The target is an OST-HTH/LOTUS domain-containing protein from Actinomycetes, and the binder is a 75-residue minibinder.

Target sequence: MGITEKPDPRRSAAELKQDTGLVTLLRSAVDATSDEDGWAPLAAVGNIILKRRPDFDARNYGYPKLSGLIEATTLFQVDRCSVGAGKPAVVYVLDDRQRTEPGLRAGQ

Starting binder sequence: PGPAEARAALLRIMRDMEPVFRGPPAEAERRLERALERAGISARDYERVKDDVRDYMNPPQYEVFDAVAARMRAR

Every structure and every verdict on binding below is computed from a modelled interface; none of it has been measured.

The first design changes the starting binder, the first template, at three places: R34A + R54E + M72L. By the model it is more likely to bind, and it becomes the new template. Binder residues R34, in helix 2, and M72, in helix 4, have no steady contact with the target before or after the change. Residue 54, at the start of helix 3, lies against the target's P88 both as arginine and as glutamate. What is new lies nearby: the binder's D55 now touches the target's K65 and forms a salt bridge with it, and the backbone of D51 hydrogen-bonds to the same lysine. Replacing a positive charge with a negative one probably suits a neighbourhood containing K65, but the three mutations came together, so R54E cannot be given the credit alone.

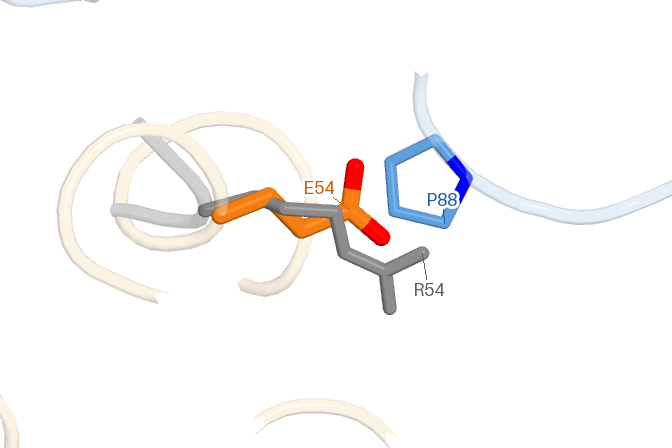
Close-up of R54E, with the old side chain in gray, the new one in orange and the target's P88 in blue. Dashes in these pictures mark polar contacts in a single prediction; only those that persist from model to model count as bonds in the text.

The next design, R7W + R15F + E18H, places three changes along helix 1. It is far less likely to bind, by the model, and the template stays as it was. In the template, the binder's R7 pairs with the target's D57, R15 lies over L50 and K51, and E18 rests on N47 while forming a salt bridge with K51. In the new model the binder sits differently on the target. W7 has no steady contact, F15 lies among T33, S34, D35 and P41, and H18 meets W39 and Y92 and hydrogen-bonds to D79. The likely reason is that the two salt bridges, to D57 and K51, are lost together, since neither tryptophan nor phenylalanine carries a charge and histidine is not negative. The design cannot show which mutation matters most.

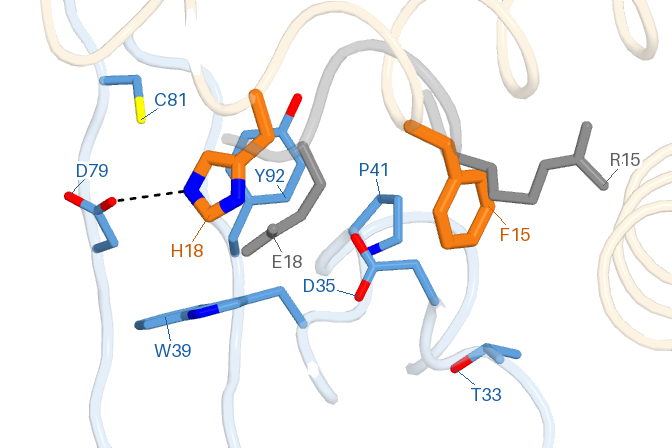
Close-up of R15F and E18H, with the old binder laid onto the new pose and target residues including T33, D35, W39, P41, D79 and Y92.

D66E + L72M changes two residues of helix 4, the second returning position 72 to its original methionine. The pair is predicted to stabilize the complex, and both mutations are carried forward. Neither position has a steady contact with the target, before or after. Elsewhere, the binder's D55 loses its salt bridge with the target's K65 and gains a hydrogen bond between its own backbone and that of A43. These contacts do not explain the gain.

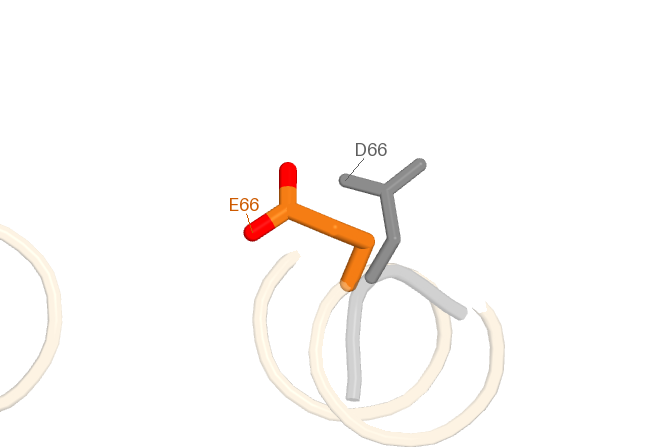
Close-up of D66E, where no target residue is close enough to be drawn.

N58I alters the loop between helices 3 and 4 of the binder. The model predicts that it strongly destabilizes the complex, so the template is unchanged. N58 has only a slight contact with the target's A43, and I58 has the same. Two contacts disappear at a distance: the salt bridge from the binder's E18 to K51, and the hydrogen bond from the backbone of D51 to K65. Nothing at position 58 itself accounts for so large a fall.

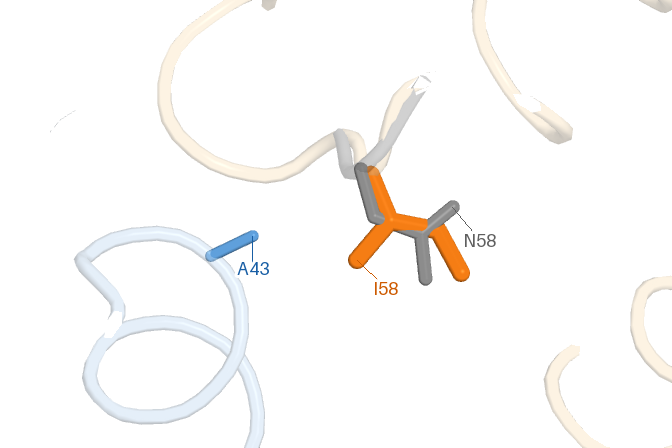
Close-up of N58I beside the target's A43.

E18S + E63D changes two acidic residues of the binder, one in helix 1 and one in helix 4. This design too is far less likely to bind, by the model, and is set aside. In the template, E18 holds the target's K51 and E63 holds K87, each through a salt bridge. S18 keeps only a hydrogen bond to N47, and D63 is left with a marginal contact to K87. Serine has no charge, and aspartate is shorter than glutamate, so both lysines probably lose their partners. The two effects cannot be separated here.

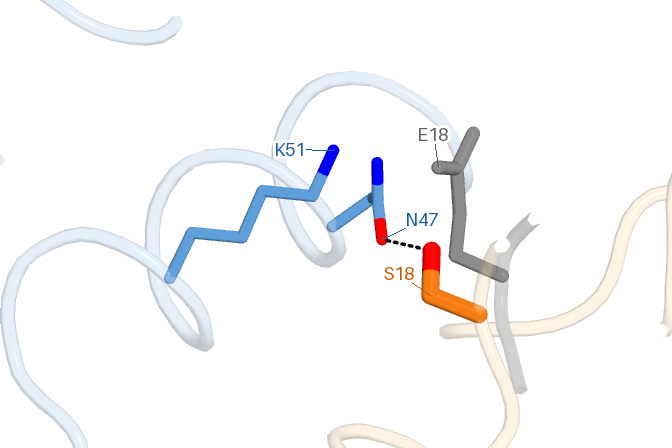
Close-up of E18S near the target's N47 and K51.

R7F + N58E + E63G touches helix 1, the loop and helix 4 at once. The complex is predicted to be strongly destabilized, and the template stands. The model no longer places this binder reliably, so there are no new contacts to read. In the template, the binder's R7 forms a salt bridge with D57 and lies along R59, while E63 pairs with K87. Phenylalanine and glycine can form neither salt bridge, which may be part of the reason, though the share of each mutation is unknown.

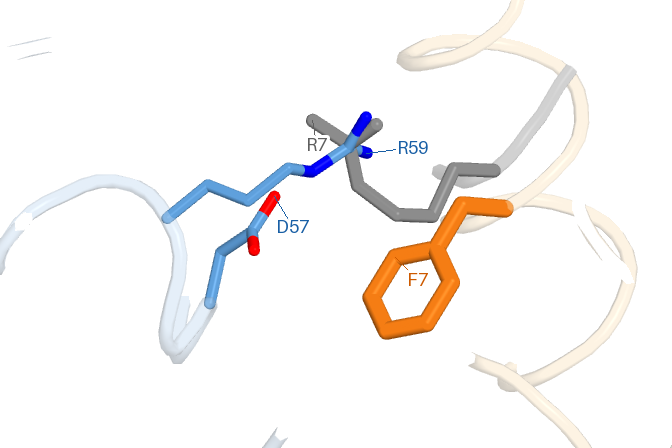
Close-up of R7F near the target's D57 and R59.

R7P + R15L + E54V removes three charged side chains from the binder. By the model, the result is far less likely to bind, and the template is kept. L15 still covers the target's L50 and K51, and V54 still rests against P88. P7 keeps its contact with R59 but loses the salt bridge with D57. The backbone of A4 gains a hydrogen bond to R59, while E18 leaves N47 and P59 leaves V90. Since the nonpolar contacts at 15 and 54 survive, the lost charges are a plausible cause, but no single mutation can be blamed.

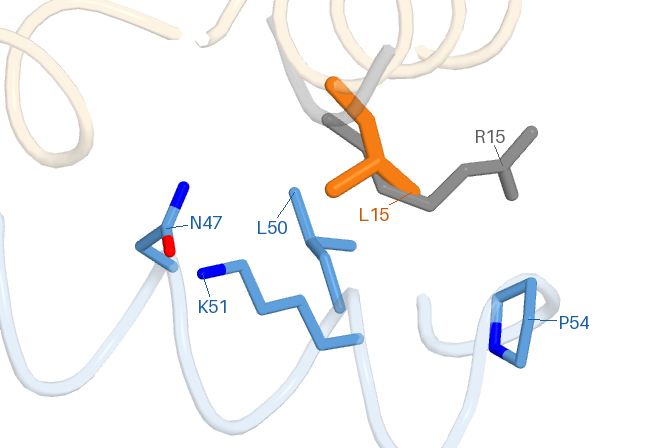
Close-up of R15L near the target's N47, L50, K51 and P54.

Y62V is a single change in helix 4 of the binder. It is predicted to destabilize the complex strongly and is not adopted. Tyrosine and valine both lie against the target's P88, so the contact survives in name. Valine is much smaller and has no aromatic ring, and it probably covers the proline less well. The hydrogen bond from the backbone of D51 to K65 is also lost.

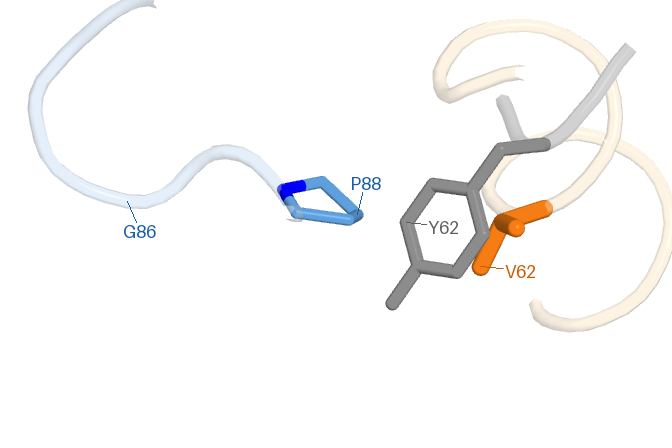
Close-up of Y62V near the target's G86 and P88.

M57W puts a larger side chain in the loop before helix 4. The model makes this design far less likely to bind, and the template does not change. Both M57 and W57 have only a slight contact with the target's A43. The backbone of Y56 gains a hydrogen bond to N47, but in helix 1 the binder's R15 loses K51 and E18 loses N47, and the D51 bond to K65 goes too. Tryptophan's bulk may disturb the fit without earning any new contact of its own.

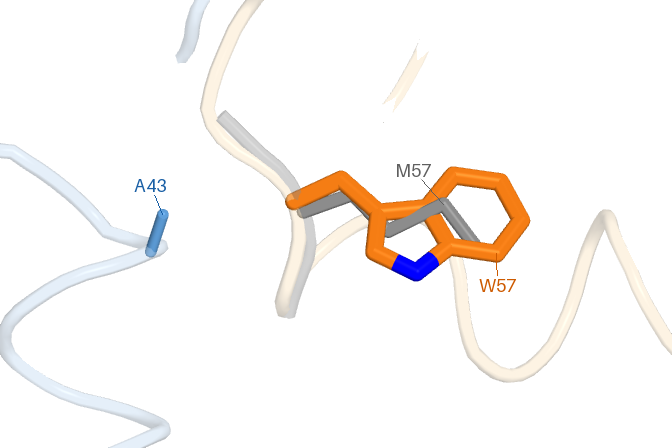
Close-up of M57W beside the target's A43.

P59D, at the start of helix 4, exchanges a nonpolar residue for a charged one. The complex is predicted to be strongly destabilized, and P59 stays in the template. The proline sits against the target's V90. The aspartate gives that up for a salt bridge with K87, while the binder's D55 regains its salt bridge with K65 and Y62 contacts K87 and hydrogen-bonds to the backbone of G86. The backbone bond between D55 and A43 is lost. Despite several new polar contacts, the design falls, perhaps because a charged side chain cannot replace a nonpolar one against valine.

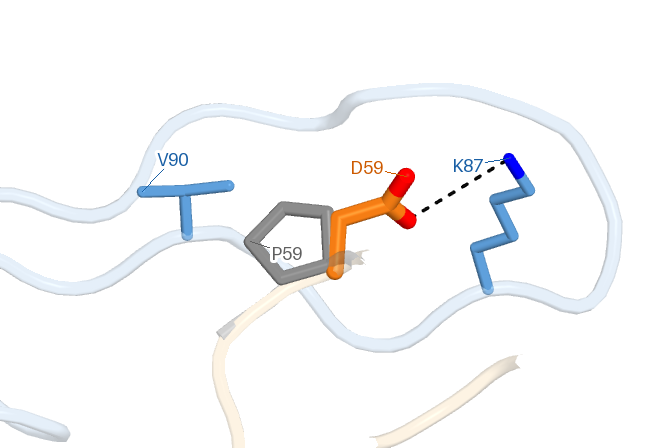
Close-up of P59D near the target's K87 and V90.

L11K introduces a positive charge in helix 1 of the binder. By the model it is more likely to bind, and K11 enters the template. L11 only covers the target's L50. K11 still does so, and adds a salt bridge with D57 and a hydrogen bond to the backbone of F56. The binder's R7 now pairs with E5 instead of D57, and E54 reaches K65. The salt bridge from E18 to K51 and the D51 bond to K65 both vanish, yet the prediction improves, so losing those two contacts is not decisive in itself. Lysine probably suits this site because its chain is long enough to cover L50 while its charge meets D57.

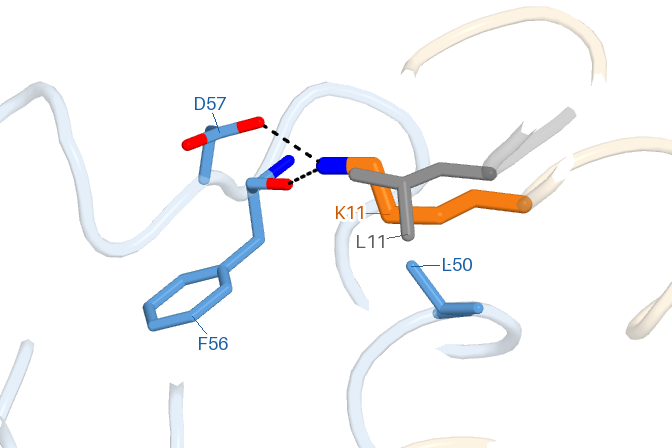
Close-up of L11K near the target's L50, F56 and D57.

R7Q tests the neighbouring turn of helix 1 in this new template. It is far less likely to bind, by the model, and R7 is retained. The arginine forms a salt bridge with the target's E5 and lies along R59, even though the two arginines carry like charges. Q7 hydrogen-bonds to R59 but has no charge to offer E5. Other contacts go as well: K11 to the backbone of F56, the salt bridge between the binder's D52 and R59, and E54 to K65. Loss of the positive charge is the likeliest reason, as it is common to every replacement tried at position 7.

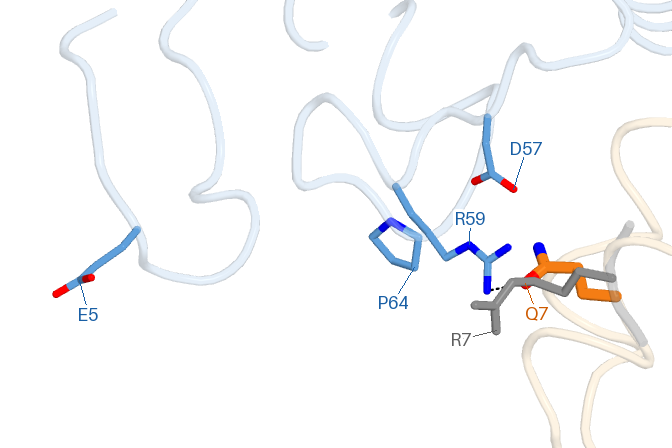
Close-up of R7Q near the target's E5, D57, R59 and P64.

D55I replaces an acidic residue of helix 3 with a greasy one. The prediction is a strongly destabilized complex, and the template is unchanged. D55 touches the target's L42, K65 and S67, and its side chain hydrogen-bonds to S67 and to the backbone of L66 and S67. With I55 the binder is no longer placed with confidence. Isoleucine's side chain can form no hydrogen bonds, so that network probably cannot survive.

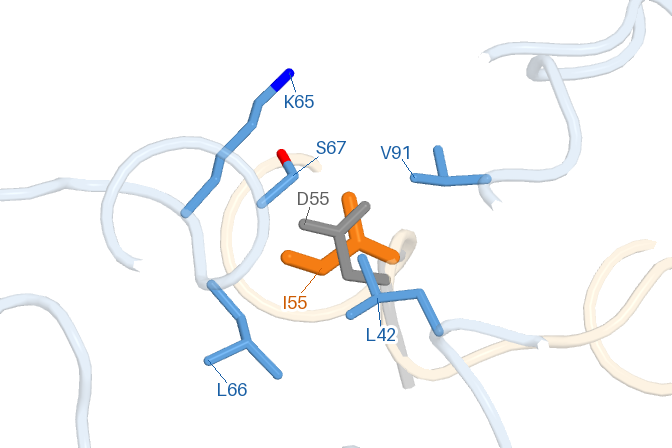
Close-up of D55I near the target's L42, K65, L66, S67 and V91.

D55E + Y56D changes two adjacent residues of helix 3. The pair is far less likely to bind, by the model, and neither mutation is kept. E55 retains a hydrogen bond to S67, forms a salt bridge with the target's R80 and touches V91, but loses the bonds to the backbone of L66 and S67. Y56 lies over G46, L50 and L66; D56 has only faint contact with L42, A43 and L66. The longer acid at 55 and the loss of an aromatic ring at 56 may both contribute, and the design does not separate them.

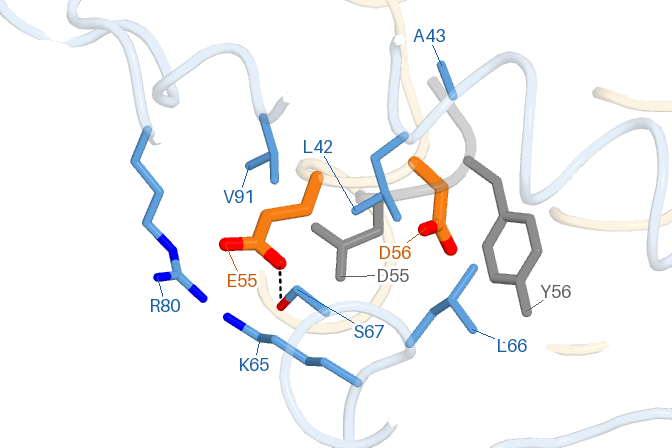
Close-up of D55E and Y56D near target residues including L42, K65, L66, S67 and R80.

P3R + E18M + D55T combines two changes in helix 1 with another at position 55. It is predicted to destabilize the complex strongly, and the template holds. Again the model gives no reliable placement. In the template, P3 only grazes the target's E5 and E18 rests on N47, while D55 has by far the richest contacts of the three. Threonine can hydrogen-bond but lacks the negative charge of aspartate, which may matter here, although the other two mutations may also play a part.

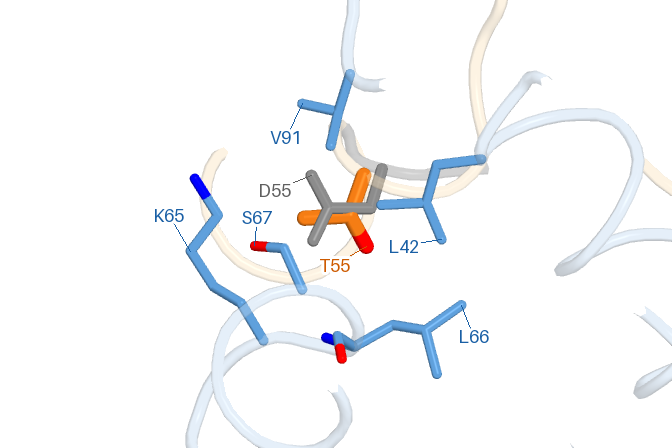
Close-up of D55T, with the variant laid onto the template's pose, near the target's L42, K65, L66, S67 and V91.

A4R + D55S pairs a change near the start of helix 1 with a small polar residue at 55. By the model this binder is far less likely to bind, and the template remains. S55 touches only L42; the contacts with K65 and S67 and all the side chain's hydrogen bonds are gone. R4 loses A4's slight contact with E5, and E54 loses K65. Serine is shorter than aspartate and uncharged, a probable reason for the lost network, though A4R is not tested alone.

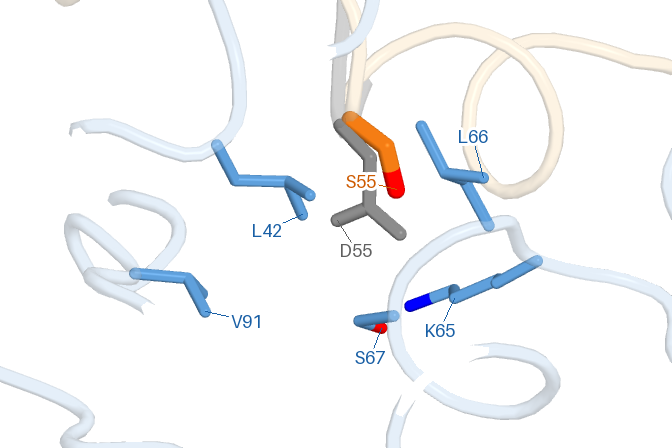
Close-up of D55S near the target's L42, K65, L66, S67 and V91.

A4E tries a negative charge at the same position in helix 1. The predicted binding is essentially unchanged, and the template is kept. E4 has no steady contact with the target, and the salt bridge between the binder's R7 and the target's E5 is lost. The new glutamate may compete with E5 for the arginine. Because the prediction holds steady, losing that salt bridge does not by itself explain the large fall seen with R7Q.

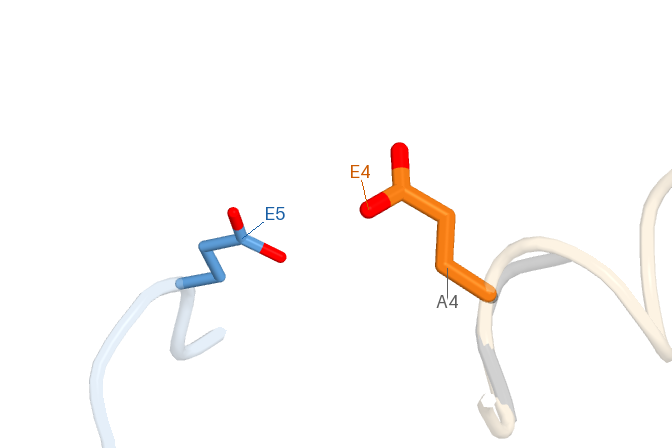
Close-up of A4E near the target's E5.

The best design overall is therefore the template that gained L11K. It differs from the starting binder by L11K + R34A + R54E + D66E, and by the model it is far more likely to bind.

Final binder sequence: PGPAEARAALKRIMRDMEPVFRGPPAEAERRLEAALERAGISARDYERVKDDVEDYMNPPQYEVFEAVAARMRAR

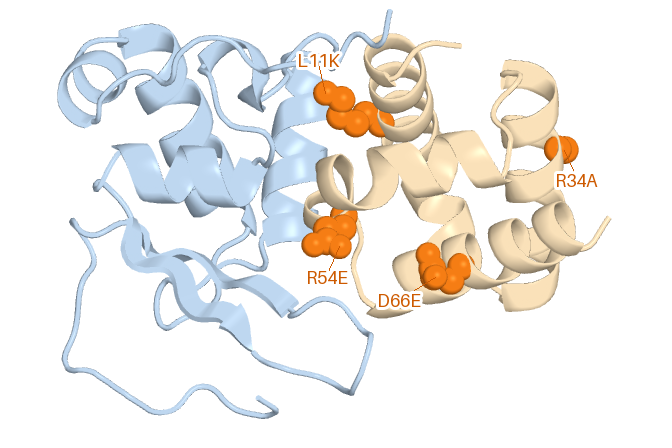
The whole final complex, with the target in pale blue, the binder in pale orange and the side chains that differ from the start as orange spheres.

Taken together, the predictions favor a binder that matches this target's charges around a nonpolar core. In helix 1, position 7 wants arginine, near E5, D57 and R59: glutamine alone is strongly disfavored, and tryptophan, phenylalanine and proline fail in combinations. Position 11 wants a long, positive side chain that covers L50 and reaches D57. In helix 3, position 55 wants aspartate, whose side chain bonds to S67 and to the backbone of L66 and S67. Isoleucine alone fails there, and glutamate, threonine and serine fail in company, so neither a longer acid nor an uncharged polar residue looks like a safe substitute. Tyrosine at 56, over G46, L50 and L66, is probably worth keeping, though it was changed only together with D55.

In helix 4, the predictions favor proline at 59 against V90 and tyrosine at 62 against P88; a charge at the first or a smaller side chain at the second is best avoided. Glutamate suits position 63, facing K87, and position 54, near K65, but both rest on combined mutations. So does the case for keeping E18, whose salt bridge with K51 proves dispensable. In the loop, N58 and M57 are better left alone despite their slight contacts, for reasons the contacts leave mostly open. Position 4 tolerates glutamate, but with no predicted benefit. The broader lesson is that a new salt bridge helps, in these predictions, when the nonpolar contact beneath it is kept, as with L11K, and not when that contact is given up, as with P59D.